Biochemist: The target is DNA polymerase Ligase (LigD) from Nocardioides psychrotolerans.

Target sequence: MGQHGAVSVRPVFVLHEHHRPRHHFDLRLEEHGVLRSWAVPKGLPTSSQHDRLAVAVDDHDLDHATYTDEHKEIADHGWWELLDRTDKRSLIELHGTAGARRYALIDTGRDWLVHLTKEQP

Starting antibody Fv, each chain numbered sequentially: VH: QVQLQQSGPELVKPGASVKMSCKASGYIFKYSHMGWVKQRTGQGLEWIGEINPYRGNTYYNEKFKDKATLTADKSSNTAYMQLSSLTSEDSAVYFCARMLVPAEEDEAYWGQGTTVTVSS VL: DIELTQSPASLSASVGETVTITCRASGNIKNSLAWYQQKQGKSPQLLVYKASNLADGVPSRFSGSGSGTQYSLKINSLQPEDFGSYYCQHLYNWPPFTFGGGTKLEIK

Predicted structure:
Amino acid sequence: MGQHGAVSVRPVFVLHEHHRPRHHFDLRLEEHGVLRSWAVPKGLPTSSQHDRLAVAVDDHDLDHATYTDEHKEIADHGWWELLDRTDKRSLIELHGTAGARRYALIDTGRDWLVHLTKEQP
Amino acid sequence: QVQLQQSGPELVKPGASVKMSCKASGYIFKYSHMGWVKQRTGQGLEWIGEINPYRGNTYYNEKFKDKATLTADKSSNTAYMQLSSLTSEDSAVYFCARMLVPAEEDEAYWGQGTTVTVSS
Amino acid sequence: DIELTQSPASLSASVGETVTITCRASGNIKNSLAWYQQKQGKSPQLLVYKASNLADGVPSRFSGSGSGTQYSLKINSLQPEDFGSYYCQHLYNWPPFTFGGGTKLEIK
Repeated sequence: MGQHGAVSVRPVFVLHEHHRPRHHFDLRLEEHGVLRSWAVPKGLPTSSQHDRLAVAVDDHDLDHATYTDEHKEIADHGWWELLDRTDKRSLIELHGTAGARRYALIDTGRDWLVHLTKEQP
Repeated sequence: QVQLQQSGPELVKPGASVKMSCKASGYIFKYSHMGWVKQRTGQGLEWIGEINPYRGNTYYNEKFKDKATLTADKSSNTAYMQLSSLTSEDSAVYFCARMLVPAEEDEAYWGQGTTVTVSS
Repeated sequence: DIELTQSPASLSASVGETVTITCRASGNIKNSLAWYQQKQGKSPQLLVYKASNLADGVPSRFSGSGSGTQYSLKINSLQPEDFGSYYCQHLYNWPPFTFGGGTKLEIK
């Protein structure tokens, strides 16, 4: 019988906080050997009533997940899980320092949105 | 504080082209779409199009797709609009505007306008 | 493309009166509607976003309401500085993000 330990890898996420050129955040998700990245100028949503703009930006190498400098710090980090995916929408769960939160990443074609889902773990 | 500073007035002849600028400060230019709006004297506002400065992709109102060309320079925080094949119908004030963020709000910022006068 | 029909096109009122301007969309825009004020010779200024939220610094005598295809801007107790032109704009889904035809609010 096959063993499936190789499929239990926990992909990392990091939420970087930048203070230059002006205050903003970057969400980075490990997927397919890189950190897929979005600038999220106002950070992740804290209410299911208010989505946040996400600007897809270039991928980063995986070692960037722990990178900091005098203008960049880690606001949150951990691992993430893909719960569901369609052409335009990814339902994800971020397992960060304060626990798990579930979001939808929505590709509108024009921009991305991050939505805090009403249902939470 | 967000500011959008537009280039000065243009007096041009029919058939010519004009390129105007919109220099942004007070926010991260490359992370917001820049829109452009036309207003003829005594008339309402017409949406021309917008540009995503990070990727350079553009979206146009069909009325303006053969008239206006939008570009952006991330390094100088400046958006540009070129109008071609000018006629008297192109005489107007043209505004740049930082587009509303669909997720949150809450602020729209407009430049002061660039007046284009097309005369022979 | 979503079209916005704004009414009335012009309106005369006295200081202290309450007025209502309407904006009808040709399709459901799910509250993705902004209201702007434009004074003669100036750039438009945001009053209301997402149909009902007042922009920072806007007096509470302004209010936005509506849903679906029907939206309104109400101005209670008009002040002298409220006279000018008003425009609605939709920001729903995909461009073009069109404007209503405008309402010119004049002193009676």

Structural biologist: Every structure and binding effect here is a computed prediction, plausible perhaps, but unmeasured.

Biochemist: What does H:Y59R/H:V101N/H:E104D do, in heavy-chain loops CDR-H2 and CDR-H3?

Structural biologist: The starting design has no reliable placement, so its contacts are unknown. The variant ranks higher and becomes the template. H:Asn101 rests against target Leu53, H:Asp104 meets Lys42 and hydrogen-bonds to the Leu53 backbone, and H:Arg59 grazes Gly109 (unprefixed residues are the target's). The acid plausibly suits Lys42, but no substitution is isolated.

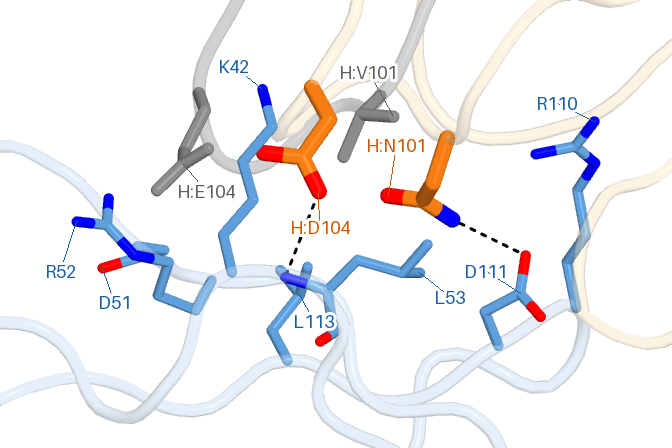
H:E104D and H:V101N near Lys42 and Leu53, with old side chains gray, new ones orange and target residues blue. Throughout, dashed lines are the polar contacts of just the one model drawn; only those that persist from model to model count as bonds in the text.

Biochemist: And H:Y54R/H:R59Y?

Structural biologist: In CDR-H2, H:Tyr54 lies against Val57 and hydrogen-bonds to Asp58's side chain and backbone, while H:Arg59 grazes Gly109. The variant ranks far lower, with no dependable placement. Losing the tyrosine's contacts may be responsible.

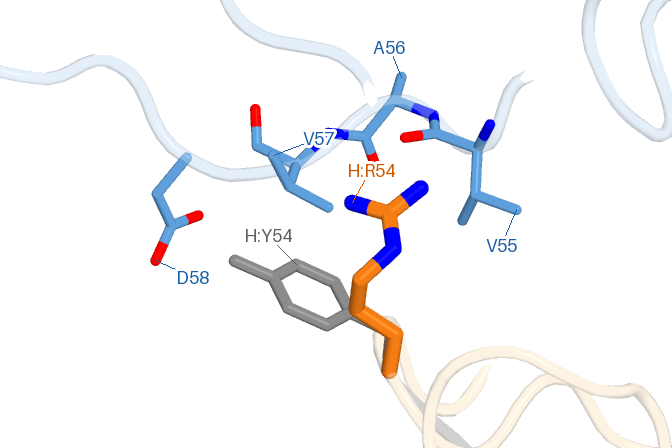
H:Y54R near Val57 and Asp58, overlaid on the template's pose.

Biochemist: What about H:H33K/H:N101F/L:P95Y?

Structural biologist: H:His33, in CDR-H1, contacts Arg110, H:Asn101 contacts Leu53, and L:Pro95, in CDR-L3, touches nothing consistently. This comes out far behind in the prediction, its position uncertain. Lysine might repel Arg110, or phenylalanine crowd the site.

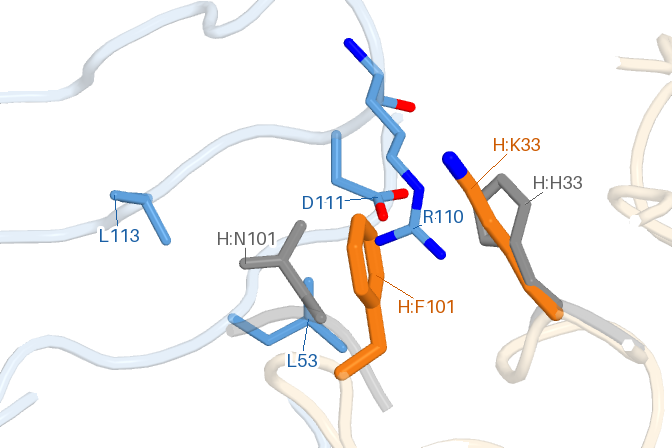
H:N101F and H:H33K near Leu53 and Arg110, overlaid on the template's pose.

Biochemist: How does H:Y31F fare alone?

Structural biologist: H:Tyr31, in CDR-H1, sits against Ala39, Val55 and Val57. Removing its hydroxyl makes the modelled interaction weaker. Phenylalanine keeps Ala39 and Val55 and trades Val57 for His24 and Pro41, which doesn't obviously explain the drop.

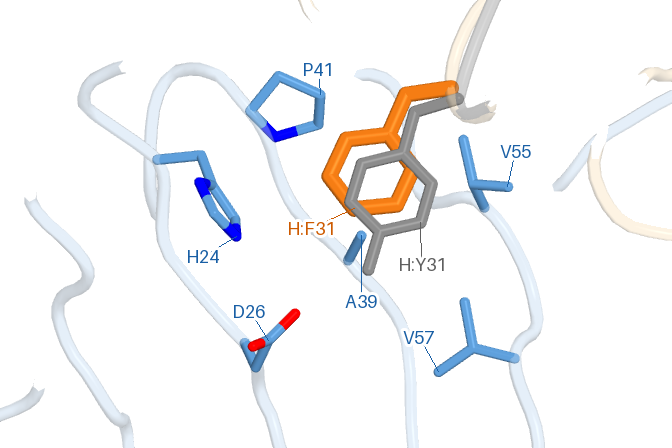
H:Y31F among His24, Ala39, Pro41, Val55 and Val57.

Biochemist: And H:P102K, in CDR-H3?

Structural biologist: The proline only brushes Arg110. This variant is expected to be a stronger binder and becomes the template. Lysine reaches Leu113, probably with its hydrocarbon stem, and the H:Leu100 backbone gains a hydrogen bond to Arg110, perhaps because removing proline lets the loop adjust.

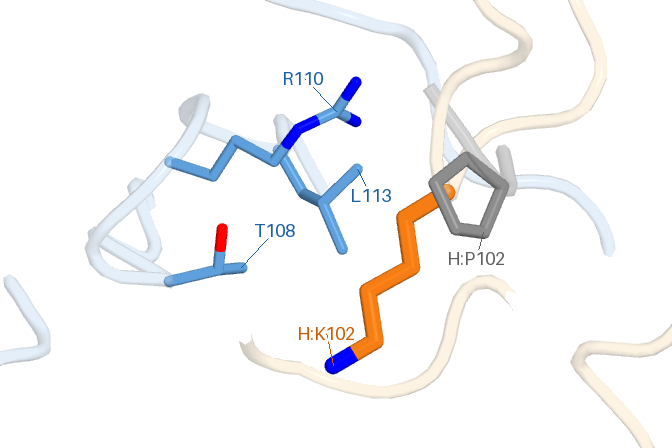
H:P102K near Arg110 and Leu113.

Biochemist: What happens with H:Y31F/H:Y54R/H:E105P?

Structural biologist: H:Tyr31 now touches His24, Ala39 and Val55, H:Tyr54 engages Val57 and Asp58, and H:Glu105, in CDR-H3, has no regular partner. The variant underperforms badly in silico and cannot be placed reliably. Both tyrosines go, and proline may also constrain the loop.

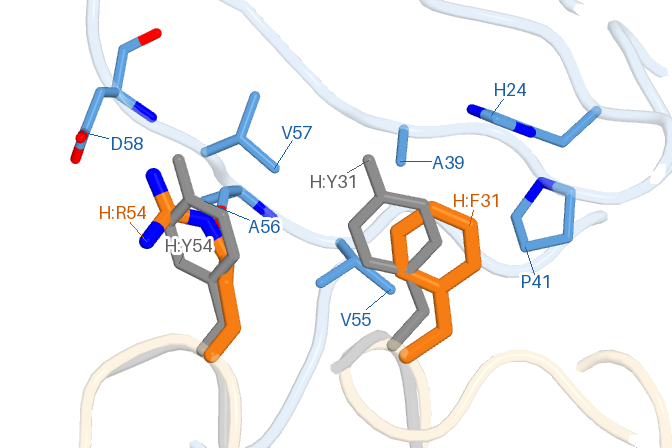
H:Y31F and H:Y54R near His24, Val55, Val57 and Asp58.

Biochemist: And H:Y54R by itself?

Structural biologist: It replaces the ring contacting Val57 and hydrogen-bonding to Asp58. It ranks far lower, without a trustworthy pose. Arginine could in principle pair with Asp58, but in this template it apparently cannot replace the tyrosine's packing and hydrogen bonds.

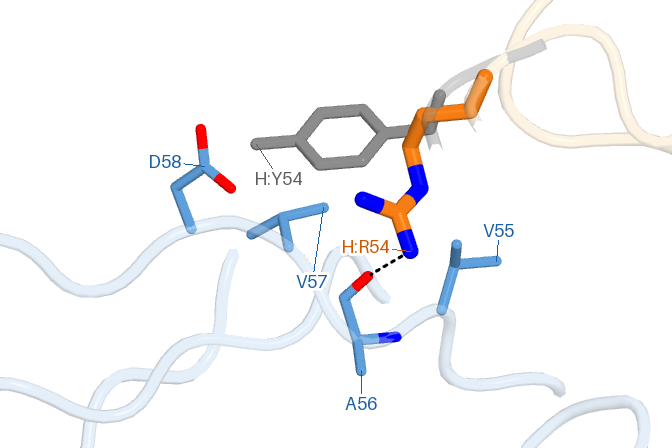
H:Y54R beside Val57 and Asp58.

Biochemist: What of H:H33Y/H:Y54R/H:E105P?

Structural biologist: H:His33 leans on Arg110, H:Tyr54 on Val57 and Asp58, and H:Glu105 on nothing consistently. The modelled interaction gets much weaker and the placement unreliable. H:Y54R does that alone, so the other substitutions are hard to judge.

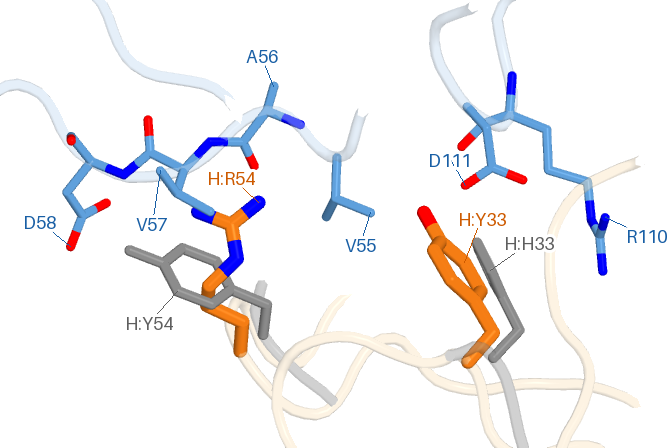
H:Y54R and H:H33Y near Asp58 and Arg110, overlaid on the template's pose.

Biochemist: And H:Y31H/H:Y54R/H:A103P?

Structural biologist: Besides the tyrosines' contacts around Val55 and Asp58, this involves H:Ala103, in CDR-H3, which nestles against Arg52 and Leu53. It comes out far behind in the prediction, with no settled position. Histidine may be too polar for the Ala39 and Val55 patch, though H:Y54R could suffice.

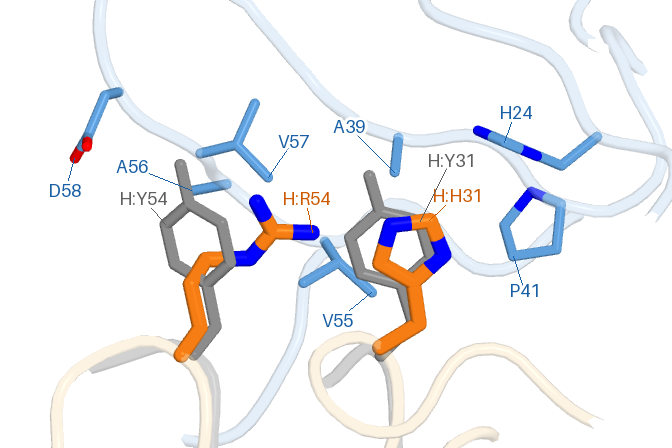
H:Y54R and H:Y31H near Ala39, Val55 and Asp58, overlaid on the template's pose.

Biochemist: How about H:Y54D/H:R55G/H:D106L?

Structural biologist: Next to H:Tyr54 and its Asp58 bonds, H:Arg55 forms a salt bridge with Asp58 and hydrogen-bonds to the Ala56 backbone. H:Asp106, in CDR-H3, lacks steady contacts. The variant is expected to be a far weaker binder, and its docking is uncertain. Asp58 loses both partners and would face another acid, a likely mismatch.

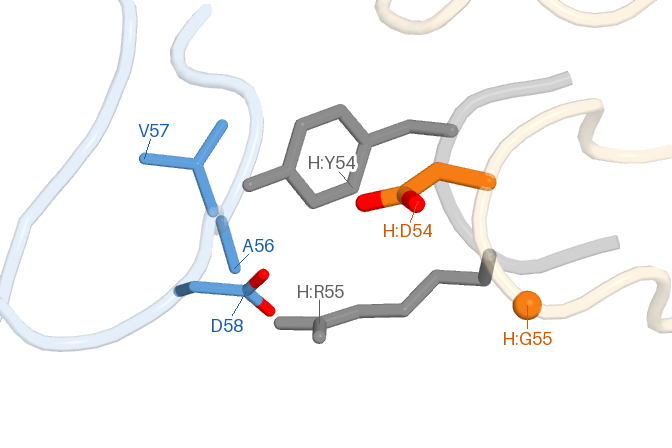
H:Y54D and H:R55G near Ala56 and Asp58, overlaid on the template's pose.

Biochemist: And H:Y54R/L:L91I?

Structural biologist: H:Tyr54 holds Val57 and Asp58, whereas L:Leu91, in CDR-L3, makes no lasting contact. The pair ranks far lower, with no credible placement. The light-chain substitution evidently doesn't offset the lost tyrosine.

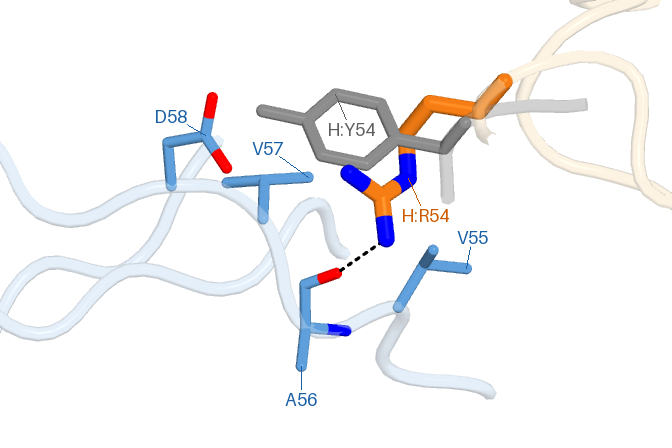
H:Y54R near Ala56, Val57 and Asp58.

Biochemist: What does H:Y31F/H:S32Y/H:Y54R do?

Structural biologist: H:Tyr31 touches His24, Ala39 and Val55, H:Tyr54 touches Val57 and Asp58, and H:Ser32 has no steady partner. This outperforms the template in silico and replaces it. H:Phe31 adds Pro41, H:Tyr32 settles against Leu53, and H:Arg54 contacts Val57 and hydrogen-bonds to the Ala56 backbone. The other two substitutions each ranked lower alone, so H:Tyr32's new hydrophobic contact may make them workable, although H:S32Y is not isolated.

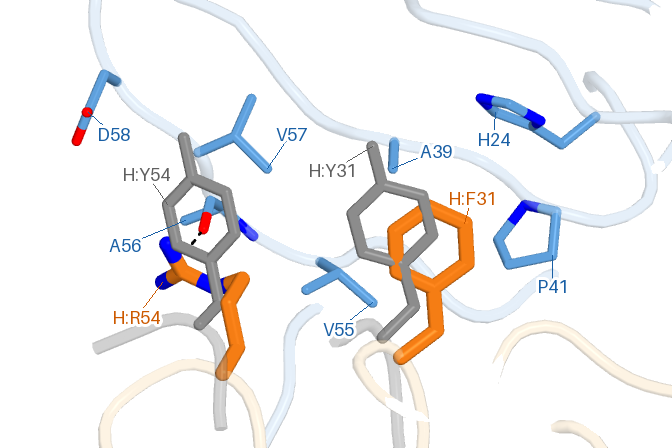
H:Y31F and H:Y54R near Pro41, Val55, Ala56 and Val57.

Biochemist: And H:G26T/H:R54A/H:N101D?

Structural biologist: H:Gly26, in CDR-H1, skims Arg22, H:Arg54 engages Ala56 and Val57, and H:Asn101 touches Leu53. The modelled interaction gets much weaker. H:Asp101 keeps Leu53 and forms a salt bridge with Arg110, but sits near the like-charged Asp111. H:Thr26 reaches Pro21, H:Tyr27 reaches Arg22, and H:Asp104 hydrogen-bonds to His50. However, H:Ala54 has no stable contact, and H:Ile28 loses Pro21, Arg22 and His24. Those losses and the repulsion probably outweigh the gains.

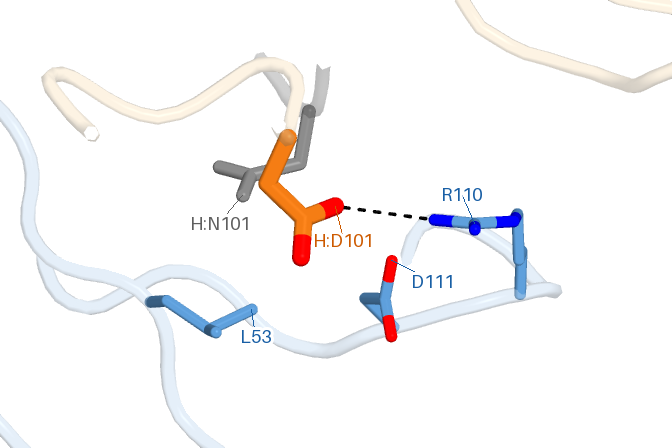
H:N101D near Leu53, Arg110 and Asp111.

Biochemist: What about H:G26Y/H:Y32V/H:L100Q?

Structural biologist: H:Gly26 skims Arg22, H:Tyr32 rests on Leu53, and H:Leu100, in CDR-H3, brushes Arg110. The variant underperforms severely in silico, leaving its position unresolved. Valine may be too short to reach Leu53, and replacing glycine may distort CDR-H1.

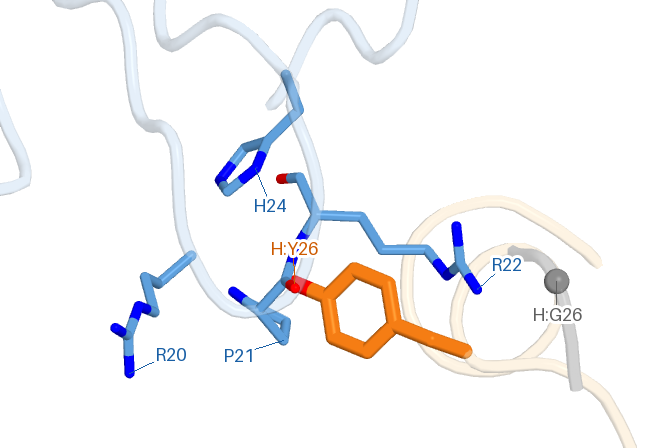
H:G26Y near Pro21 and Arg22, overlaid on the template's pose.

Biochemist: And H:K30E/L:L91I?

Structural biologist: Neither H:Lys30, in CDR-H1, nor L:Leu91 touches the target consistently. The variant comes out ahead in the prediction and becomes the template. The new residues make no steady contacts either, so the reason is unclear; overall charge or loop support might contribute.

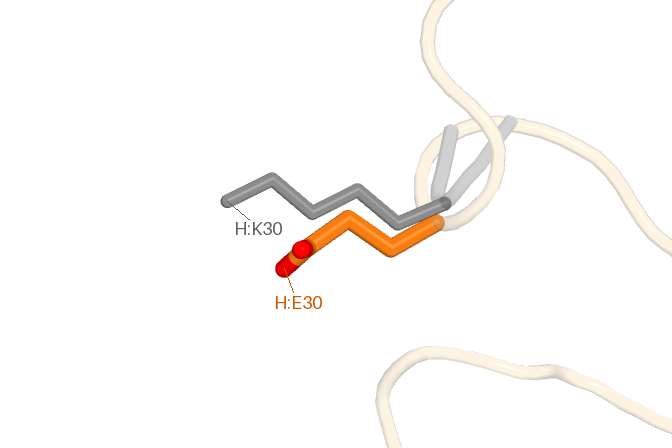
H:K30E, with no target residue close enough to draw.

Biochemist: How does H:F31V/H:H33Q/H:A103L fare?

Structural biologist: H:Phe31 lies among His24, Ala39, Pro41 and Val55, H:His33 against Arg110, and H:Ala103 against Arg52 and Leu53. It ranks far lower, and no reliable pose emerges. Two contacting rings disappear, and leucine may be too bulky for alanine's spot.

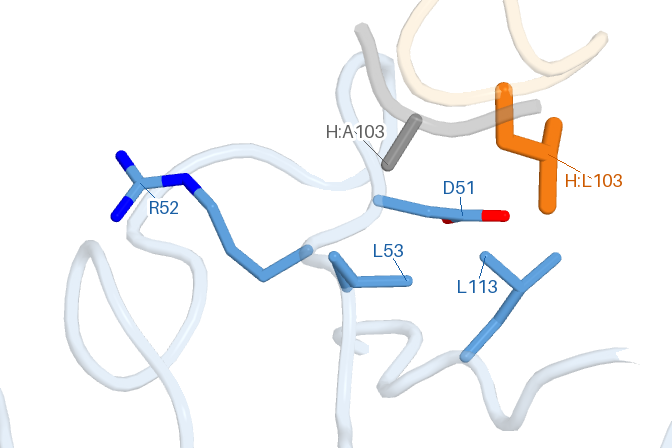
H:A103L near Arg52 and Leu53, overlaid on the template's pose.

Biochemist: Which design is best overall?

Structural biologist: The template carrying H:K30E/H:Y31F/H:S32Y/H:Y54R/H:Y59R/H:V101N/H:P102K/H:E104D/L:L91I. It ranks far higher than the start, with a confidently predicted interface.

Its sequence: VH: QVQLQQSGPELVKPGASVKMSCKASGYIFEFYHMGWVKQRTGQGLEWIGEINPRRGNTRYNEKFKDKATLTADKSSNTAYMQLSSLTSEDSAVYFCARMLNKADEDEAYWGQGTTVTVSS VL: DIELTQSPASLSASVGETVTITCRASGNIKNSLAWYQQKQGKSPQLLVYKASNLADGVPSRFSGSGSGTQYSLKINSLQPEDFGSYYCQHIYNWPPFTFGGGTKLEIK

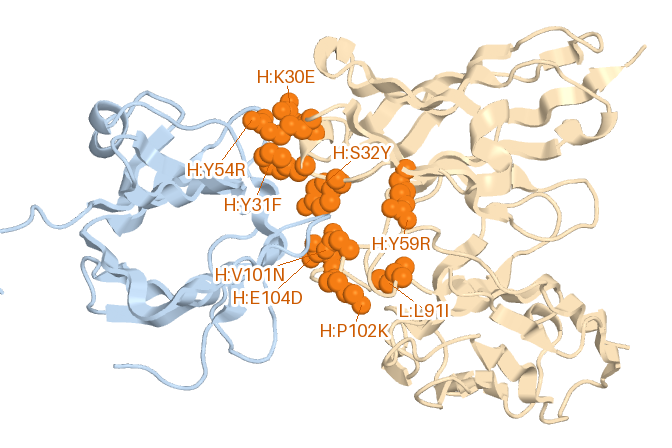
The final complex, target pale blue and binder pale orange, with side chains that differ from the start as orange spheres.

Biochemist: So what does this target want from a binder?

Structural biologist: The predictions favor hydrophobic coverage flanked by matched charges. H:Ile28 covers Pro21, Arg22 and His24, and an aromatic ring at H:31 covers His24, Ala39, Pro41 and Val55. Leu53 takes H:Tyr32, neutral H:Asn101 and small H:Ala103, while long H:Lys102 reaches Leu113. Lys42 pairs with the acids H:Asp104 and H:Glu107. Arg110 pairs with H:Glu50 and contacts the rings of H:His33, L:Trp94 and L:Phe97.

Val57 and Asp58 suit a large hydrogen-bonding side chain at H:54. That means tyrosine, or arginine when accompanied by H:Phe31 and H:Tyr32; in the final model, this arginine forms a salt bridge with Asp58.

The predictions argue against H:Y54R alone. More tentatively, since these come from combined substitutions, they disfavor acids facing Asp58 or Asp111, shrinking H:31, H:32 or H:54, and replacing H:Gly26, H:His33 or H:Ala103.